Mutating a minibinder against phosphopantetheine adenylyltransferase

The target was phosphopantetheine adenylyltransferase from Macrococcus caseolyticus: MKNIAVIPGSFDPITLGHLDIIKRSAGLFDVVHVSVLNNASKQGFFTIEERIEMISEAVKDIPNVEVEYFQGLLVDYCNKVGAKQIVRGLRAVSDFEYEMQLTSMNKKLDDDLETLYMMTNNQYSFISSSMTKDVAKYGGDVSSIVPPNVELALKQKYAEINRRP

The starting binder was: SDDDEEEFEELLALYRELLRRSEPVAVKGVPGFRTPSGNLAVPVGPEFDADGRPSEVMFQYLDDDTGEWEAVVFDKDSDADEVREILEDLLREQ

Here is the predicted structure of the unmutated complex.
Amino acid sequence: MKNIAVIPGSFDPITLGHLDIIKRSAGLFDVVHVSVLNNASKQGFFTIEERIEMISEAVKDIPNVEVEYFQGLLVDYCNKVGAKQIVRGLRAVSDFEYEMQLTSMNKKLDDDLETLYMMTNNQYSFISSSMTKDVAKYGGDVSSIVPPNVELALKQKYAEINRRP
Amino acid sequence: SDDDEEEFEELLALYRELLRRSEPVAVKGVPGFRTPSGNLAVPVGPEFDADGRPSEVMFQYLDDDTGEWEAVVFDKDSDADEVREILEDLLREQ
Repeated sequence: MKNIAVIPGSFDPITLGHLDIIKRSAGLFDVVHVSVLNNASKQGFFTIEERIEMISEAVKDIPNVEVEYFQGLLVDYCNKVGAKQIVRGLRAVSDFEYEMQLTSMNKKLDDDLETLYMMTNNQYSFISSSMTKDVAKYGGDVSSIVPPNVELALKQKYAEINRRP
Repeated sequence: SDDDEEEFEELLALYRELLRRSEPVAVKGVPGFRTPSGNLAVPVGPEFDADGRPSEVMFQYLDDDTGEWEAVVFDKDSDADEVREILEDLLREQ
């Protein structure tokens, strides 16, 4: 039937590293769900609504990408949308020991849902949402690490923060 | 702040201890773990920084009191006290 994948994450905010993985996945699957994990910690820099809006704008020209948030267990969400694949980025210089620990504990016992690791392009391997916020916090140029709409959102958020002592 | 990185490293160490002390189990057909507190949990996956170290950790656990799955996401910008309390609760043997 259809090959449907889920790309889960916090996306707080989405970066060009995330977008690279999304675009490449859209070339491999019939439908790609970019799925924001809604969590109880609530300490996100951007609200869920803001994240959805930023991701949707960044992927607006990719017709087979769906953007949404979810609550509850990831595997239940994947079953609900009919996904058989979870896609995650894997960095060329990542700490494989940590990934191997998770894989050992997360070995799939059911063939209905698989995790695929997609190697991050070296161009984007240094980009994380946390680093992006740091650069923006100190007025640095993020235009080469986030989509243009995210750059604007970061500038606006820190301008608001800096106006209040 | 400058302290944010140190606090994140402490949270990461607690999460690694949680994984080490947990029993691997299947959760609805996918690999997960049972914490020392008895909760079922499933990692969603880390994101990594340029040095290959985790920059963000995401996992879900089943809250036995509510019967609902709760998500935990933390990075160096998270409220460290709130995340620490959650991790310590999951590490607490009954």

All structures and binding outcomes here were predicted by computation, and none was measured.

Round 1 tested W69L, at a binder strand tryptophan that lay against target G72 and L73. The mutation was predicted to be severely damaging. Leucine reached the same residues, so the broad ring probably provided packing that a smaller side chain could not.

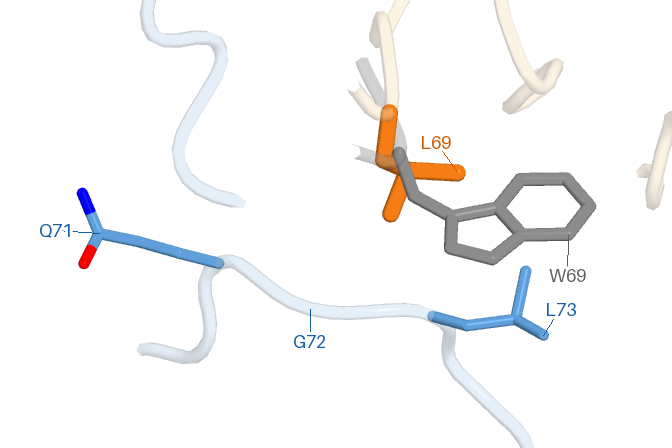
W69L near target Q71, G72 and L73, with the old side chain gray, the new one orange and target residues blue. Each close-up shows one of several predicted models, with close polar atoms joined by dashes; the discussion ignores those that don't recur across predictions.

Round 2 combined V27G+P31T+M58T+W69V. On the target, V27 had grazed L73, P31 had touched N106, M58 had covered G9 and S10, and W69 had covered G72 and L73. The set was predicted to destabilize the complex greatly. No reliable binding arrangement emerged, perhaps because trimming several strand side chains removed too much packing.

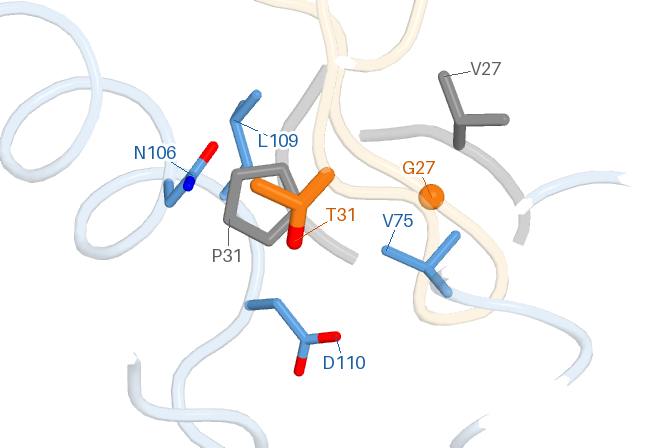
P31T and V27G near target V75, N106, L109 and D110, with the old binder overlaid on the new pose.

Round 3 tried W69V alone, again removing the ring from target G72 and L73. It was predicted to be damaging. Valine kept both neighbors, presumably with less surface, but the contacts did not explain why it cost less than leucine.

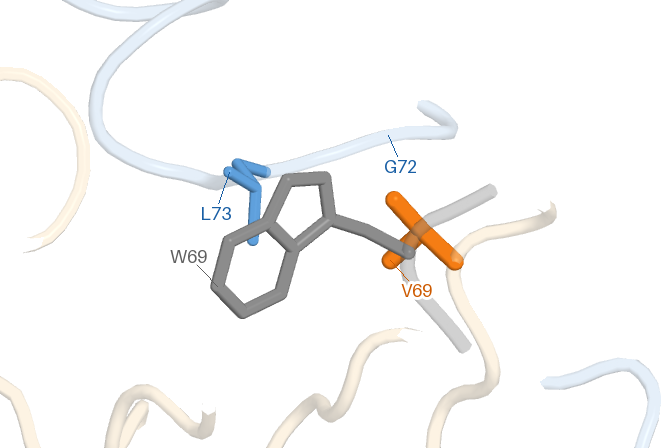
W69V beside target G72 and L73.

Round 4 introduced K28H+P31T+V44W+W69S. K28 had formed a salt bridge with target D76, while the others had touched target N106, P8 and R88, and G72 and L73, respectively. The combination was predicted to destabilize the complex. H28 hydrogen-bonded to target D76, T31 reached target D111, and W44 met target L74, V75, I86 and L113. The binder shifted, and lost contacts, including E47 with target H18, may have outweighed these gains.

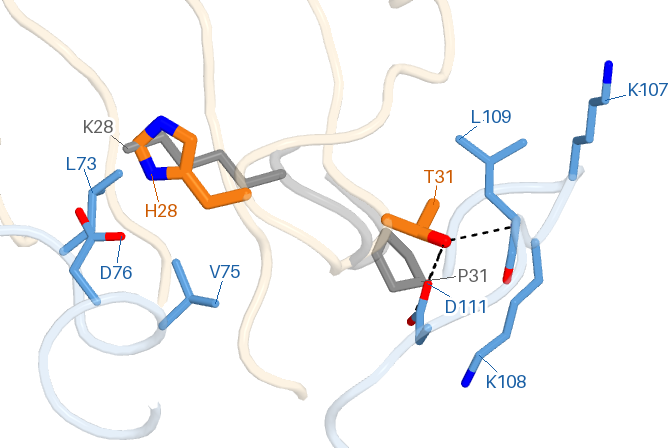
P31T and K28H near target V75, D76, L109 and D111.

Round 5 made E56T+Q60Y on one strand. E56 had hydrogen-bonded to target S10, and Q60 to the target backbone at G72 and L74. The pair was predicted to be highly damaging. The binder could not be placed confidently, possibly because short threonine and bulky tyrosine could not reproduce those bonds.

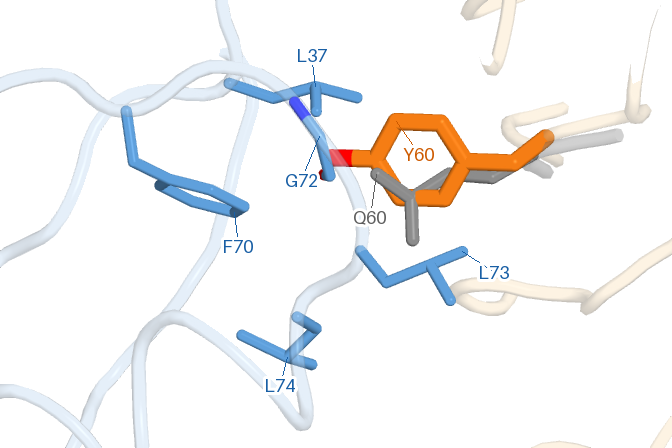
Q60Y among target L37, F70, G72, L73 and L74.

Round 6 applied K28D+P31A+P43D+D49S, at residues that had contacted target D76, N106, L102 and R91, respectively. The predicted effect was damaging. Although D43 gained a salt bridge with target R88, D28 put a negative charge beside target D76. That repulsion was a plausible contributor, but was not tested alone.

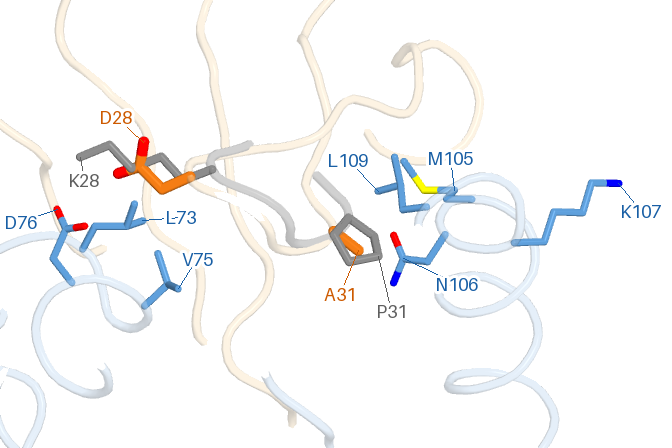
K28D and P31A near target L73, D76 and N106.

Round 7 paired the loop mutations K76L+D79E. K76 had made a salt bridge with target D134, whereas D79 had no consistent partner. The change was predicted to be probably damaging. L76 settled against target S130 and E79 stayed unengaged. The binder shifted and lost packing at target P8, L102 and N106, which may have mattered.

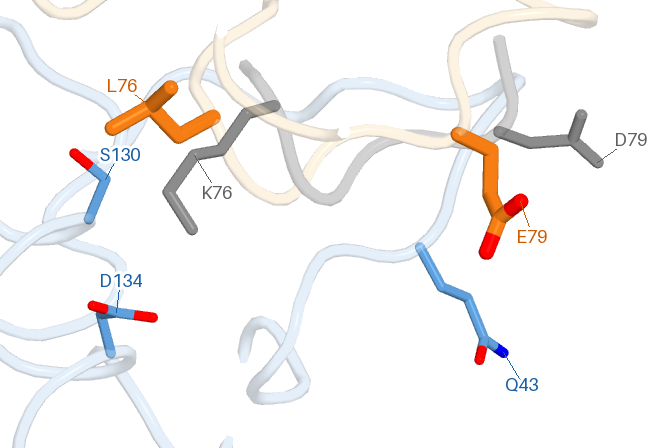
K76L and D79E near target Q43, S130 and D134.

Round 8 tested K28R, where lysine had touched target V75 and paired with target D76. It was predicted to be tolerated, with little change. Arginine touched target L73 and preserved the salt bridge, suggesting that either positive side chain served.

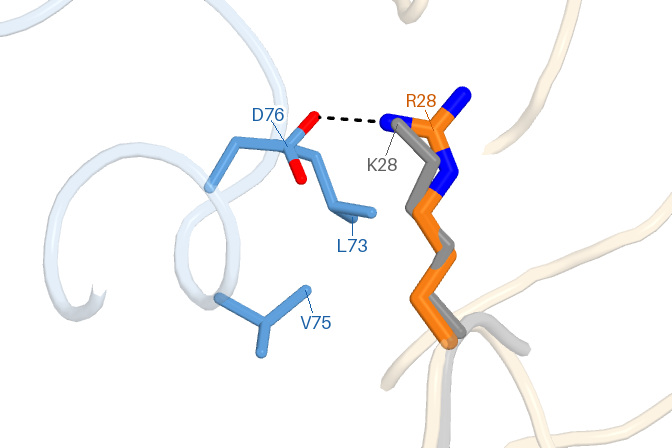
K28R beside target L73, V75 and D76.

Round 9 replaced the partner of target D134 through K76T. The predicted effect was neutral, and the starting design remained the baseline. Threonine only brushed target S130, so the salt bridge appeared dispensable.

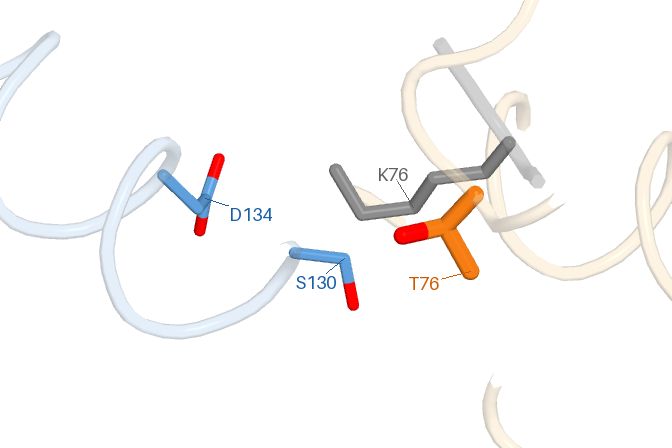
K76T near target S130 and D134.

Round 10 brought L19I+P31S+G52N+V73N. L19 had skimmed target Y98, L102 and M105, and G52 target S94 and D95, while P31 and V73 had rested on target N106 and N39. The set was predicted to destabilize the complex. The asparagines hydrogen-bonded to target R91, S94 and N39, but binder D75 lost its salt bridge with target K133. The new bonds may not have repaid such losses and the cost of shedding water.

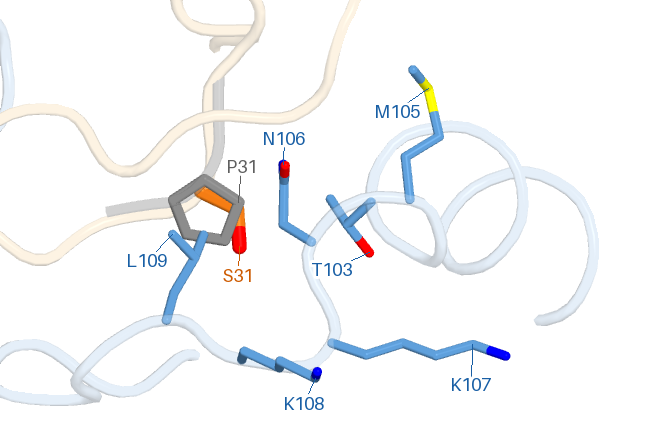
P31S near target T103, M105, N106 and L109.

Round 11 tested A71S+D77Y. A71 had touched target L37 and N39, and loop residue D77 had no lasting contact. The pair was predicted to stabilize the complex greatly and became the baseline. S71 retained target L37, while Y77 lay against target K133 and D134 and hydrogen-bonded to the latter's backbone and side chain. Replacing an acid near D134 with a ring that could also donate a hydrogen bond likely helped, although neither mutation was tested alone.

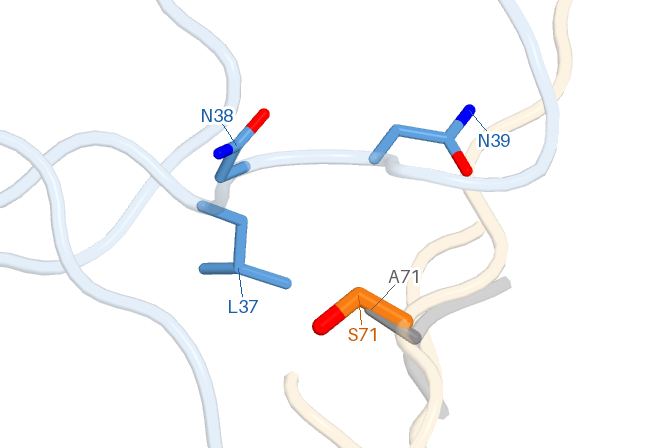
A71S beside target L37, N38 and N39.

Round 12 made S55D, at a strand serine that lightly touched target S128 and S130. It was predicted to be tolerated without benefit and was not kept. Aspartate hydrogen-bonded to both, a gain perhaps offset by packing lost elsewhere.

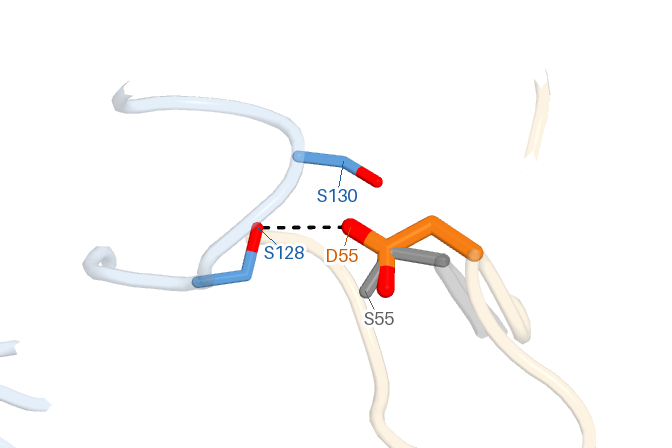
S55D beside target S128 and S130.

Round 13 reversed a charge in the first helix with R16E, where arginine had no regular target partner. This was predicted to be advantageous and entered the baseline. E16 hydrogen-bonded to target Y98, and binder P54 gained packing on that ring. The carboxylate probably helped by accepting a bond from the tyrosine hydroxyl.

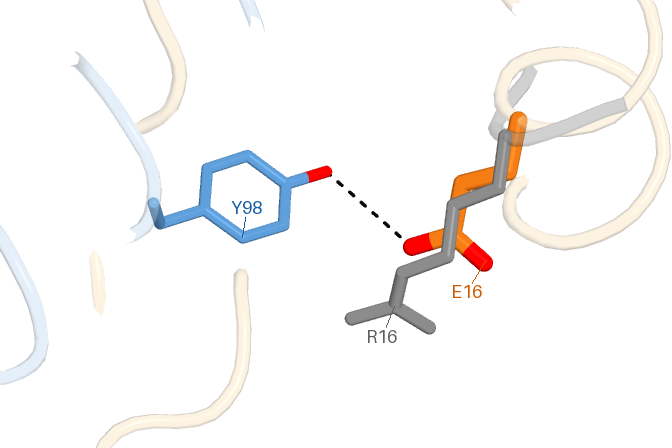
R16E beside target Y98.

Round 14 combined G29N+E47T+D49W+Y77W. The original residues had hydrogen-bonded to target D110, H18, R91 and D134, respectively. A large destabilization was predicted. The binder moved, with W49 on target D95 and Y98, W77 on target K133, K137 and Y158, and T47 bonded to the target backbone. These contacts apparently could not replace the original hydrogen bonds.

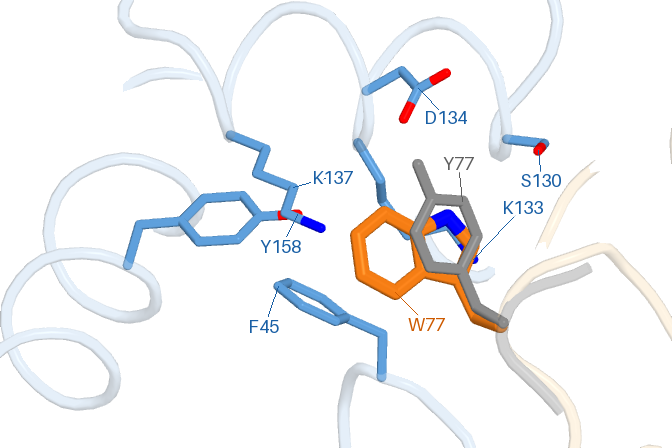
Y77W near target K133, D134, K137 and Y158.

Round 15 tried P46A, at a strand proline that touched target Y98 and bonded through its backbone to target R88. Predicted stability was essentially unchanged, and the baseline stood. Alanine kept the backbone bond, suggesting that the proline ring added little.

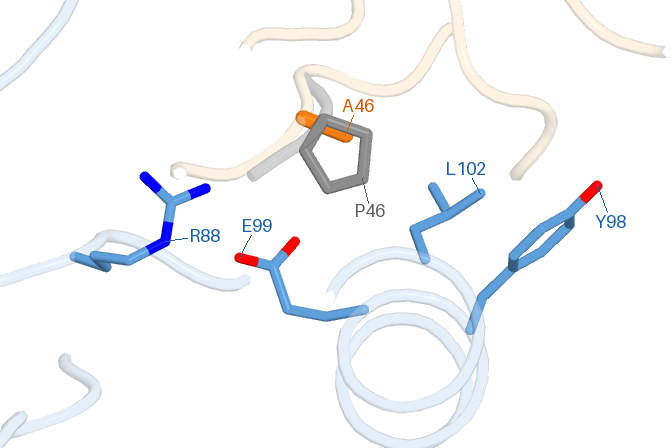
P46A near target R88, Y98, E99 and L102.

Round 16 applied S71A+Y77D, restoring the starting residues where serine had touched target L37 and tyrosine had engaged target K133 and D134. This was predicted to be severely damaging. A71 regained target N39, but D77 sat close to the like charge of target D134. Repulsion and loss of the ring's contacts were the likely causes.

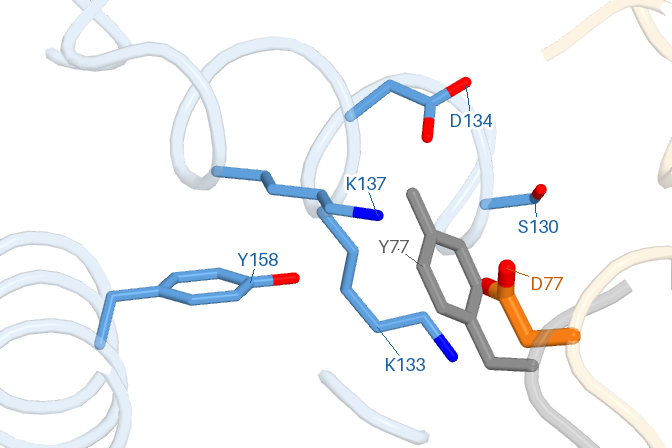
Y77D near target K133, D134 and K137.

Round 17 introduced V44I+P46V+D49S+S71A. V44 had contacted target P8, L37 and R88, P46 target R88 and Y98, D49 target R91, and S71 target L37. The set was predicted to be tolerated, with no clear gain, and was not adopted. I44 met target L37 and L74, while V46 and S49 preserved backbone bonds to target R88 and R91. Losing S71 without a net cost hinted that Y77 mattered more in round 11.

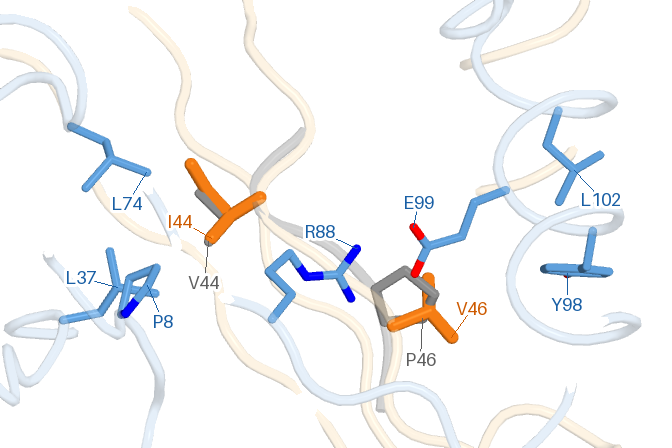
V44I and P46V near target L37, L74, R88 and E99.

Round 18 tested L19V+P46A+S55D+E70Q. L19 had touched target L102, P46 target R88 and Y98, and S55, faintly, target S128 and S130. E70 had no persistent partner. The combination was predicted to be slightly advantageous and was kept. V19 retained target L102, A46 grazed target E99, D55 hydrogen-bonded to target S128, and Q70 stayed free. P46A and S55D had each been neutral alone, so the source of the gain was unclear.

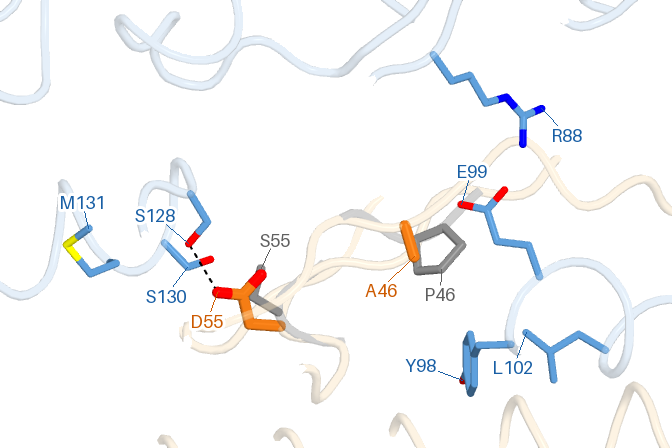
P46A and S55D near target Y98, E99, S128 and S130.

The best design carried R16E+L19V+P46A+S55D+E70Q+A71S+D77Y and was predicted to form a far more stable complex than the start: SDDDEEEFEELLALYEELVRRSEPVAVKGVPGFRTPSGNLAVPVGAEFDADGRPDEVMFQYLDDDTGEWQSVVFDKYSDADEVREILEDLLREQ

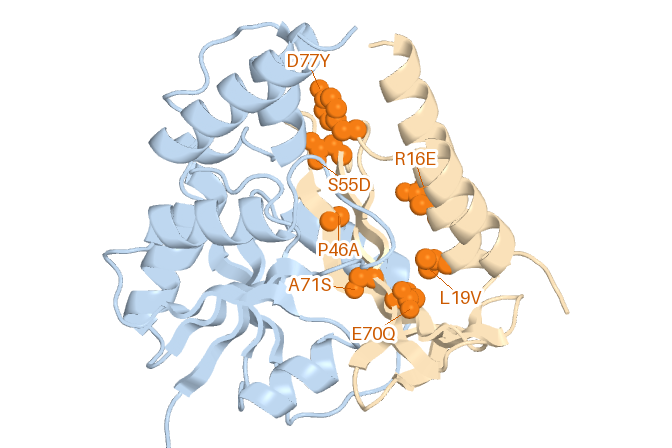
The final complex, with the target pale blue, the binder pale orange and side chains that differ from the start as orange spheres.

For this target, the predictions favored a tyrosine at binder position 77 against target K133 and D134, a glutamate at 16 bonding to target Y98, and a tryptophan at 69 over target G72 and L73. Lysine or arginine at 28 suited target D76. Less directly, combined mutations supported keeping binder E47, E56 and Q60 as hydrogen-bond partners for target H18, S10 and the G72 and L74 backbone, along with P31, M58 and a medium-sized hydrophobic residue at 44. Binder positions 46, 55 and 76 accepted modest changes. The predictions disfavored shrinking W69, placing acids at 28 or 77 opposite target aspartates, and sets of mutations that traded established hydrogen bonds for bulk.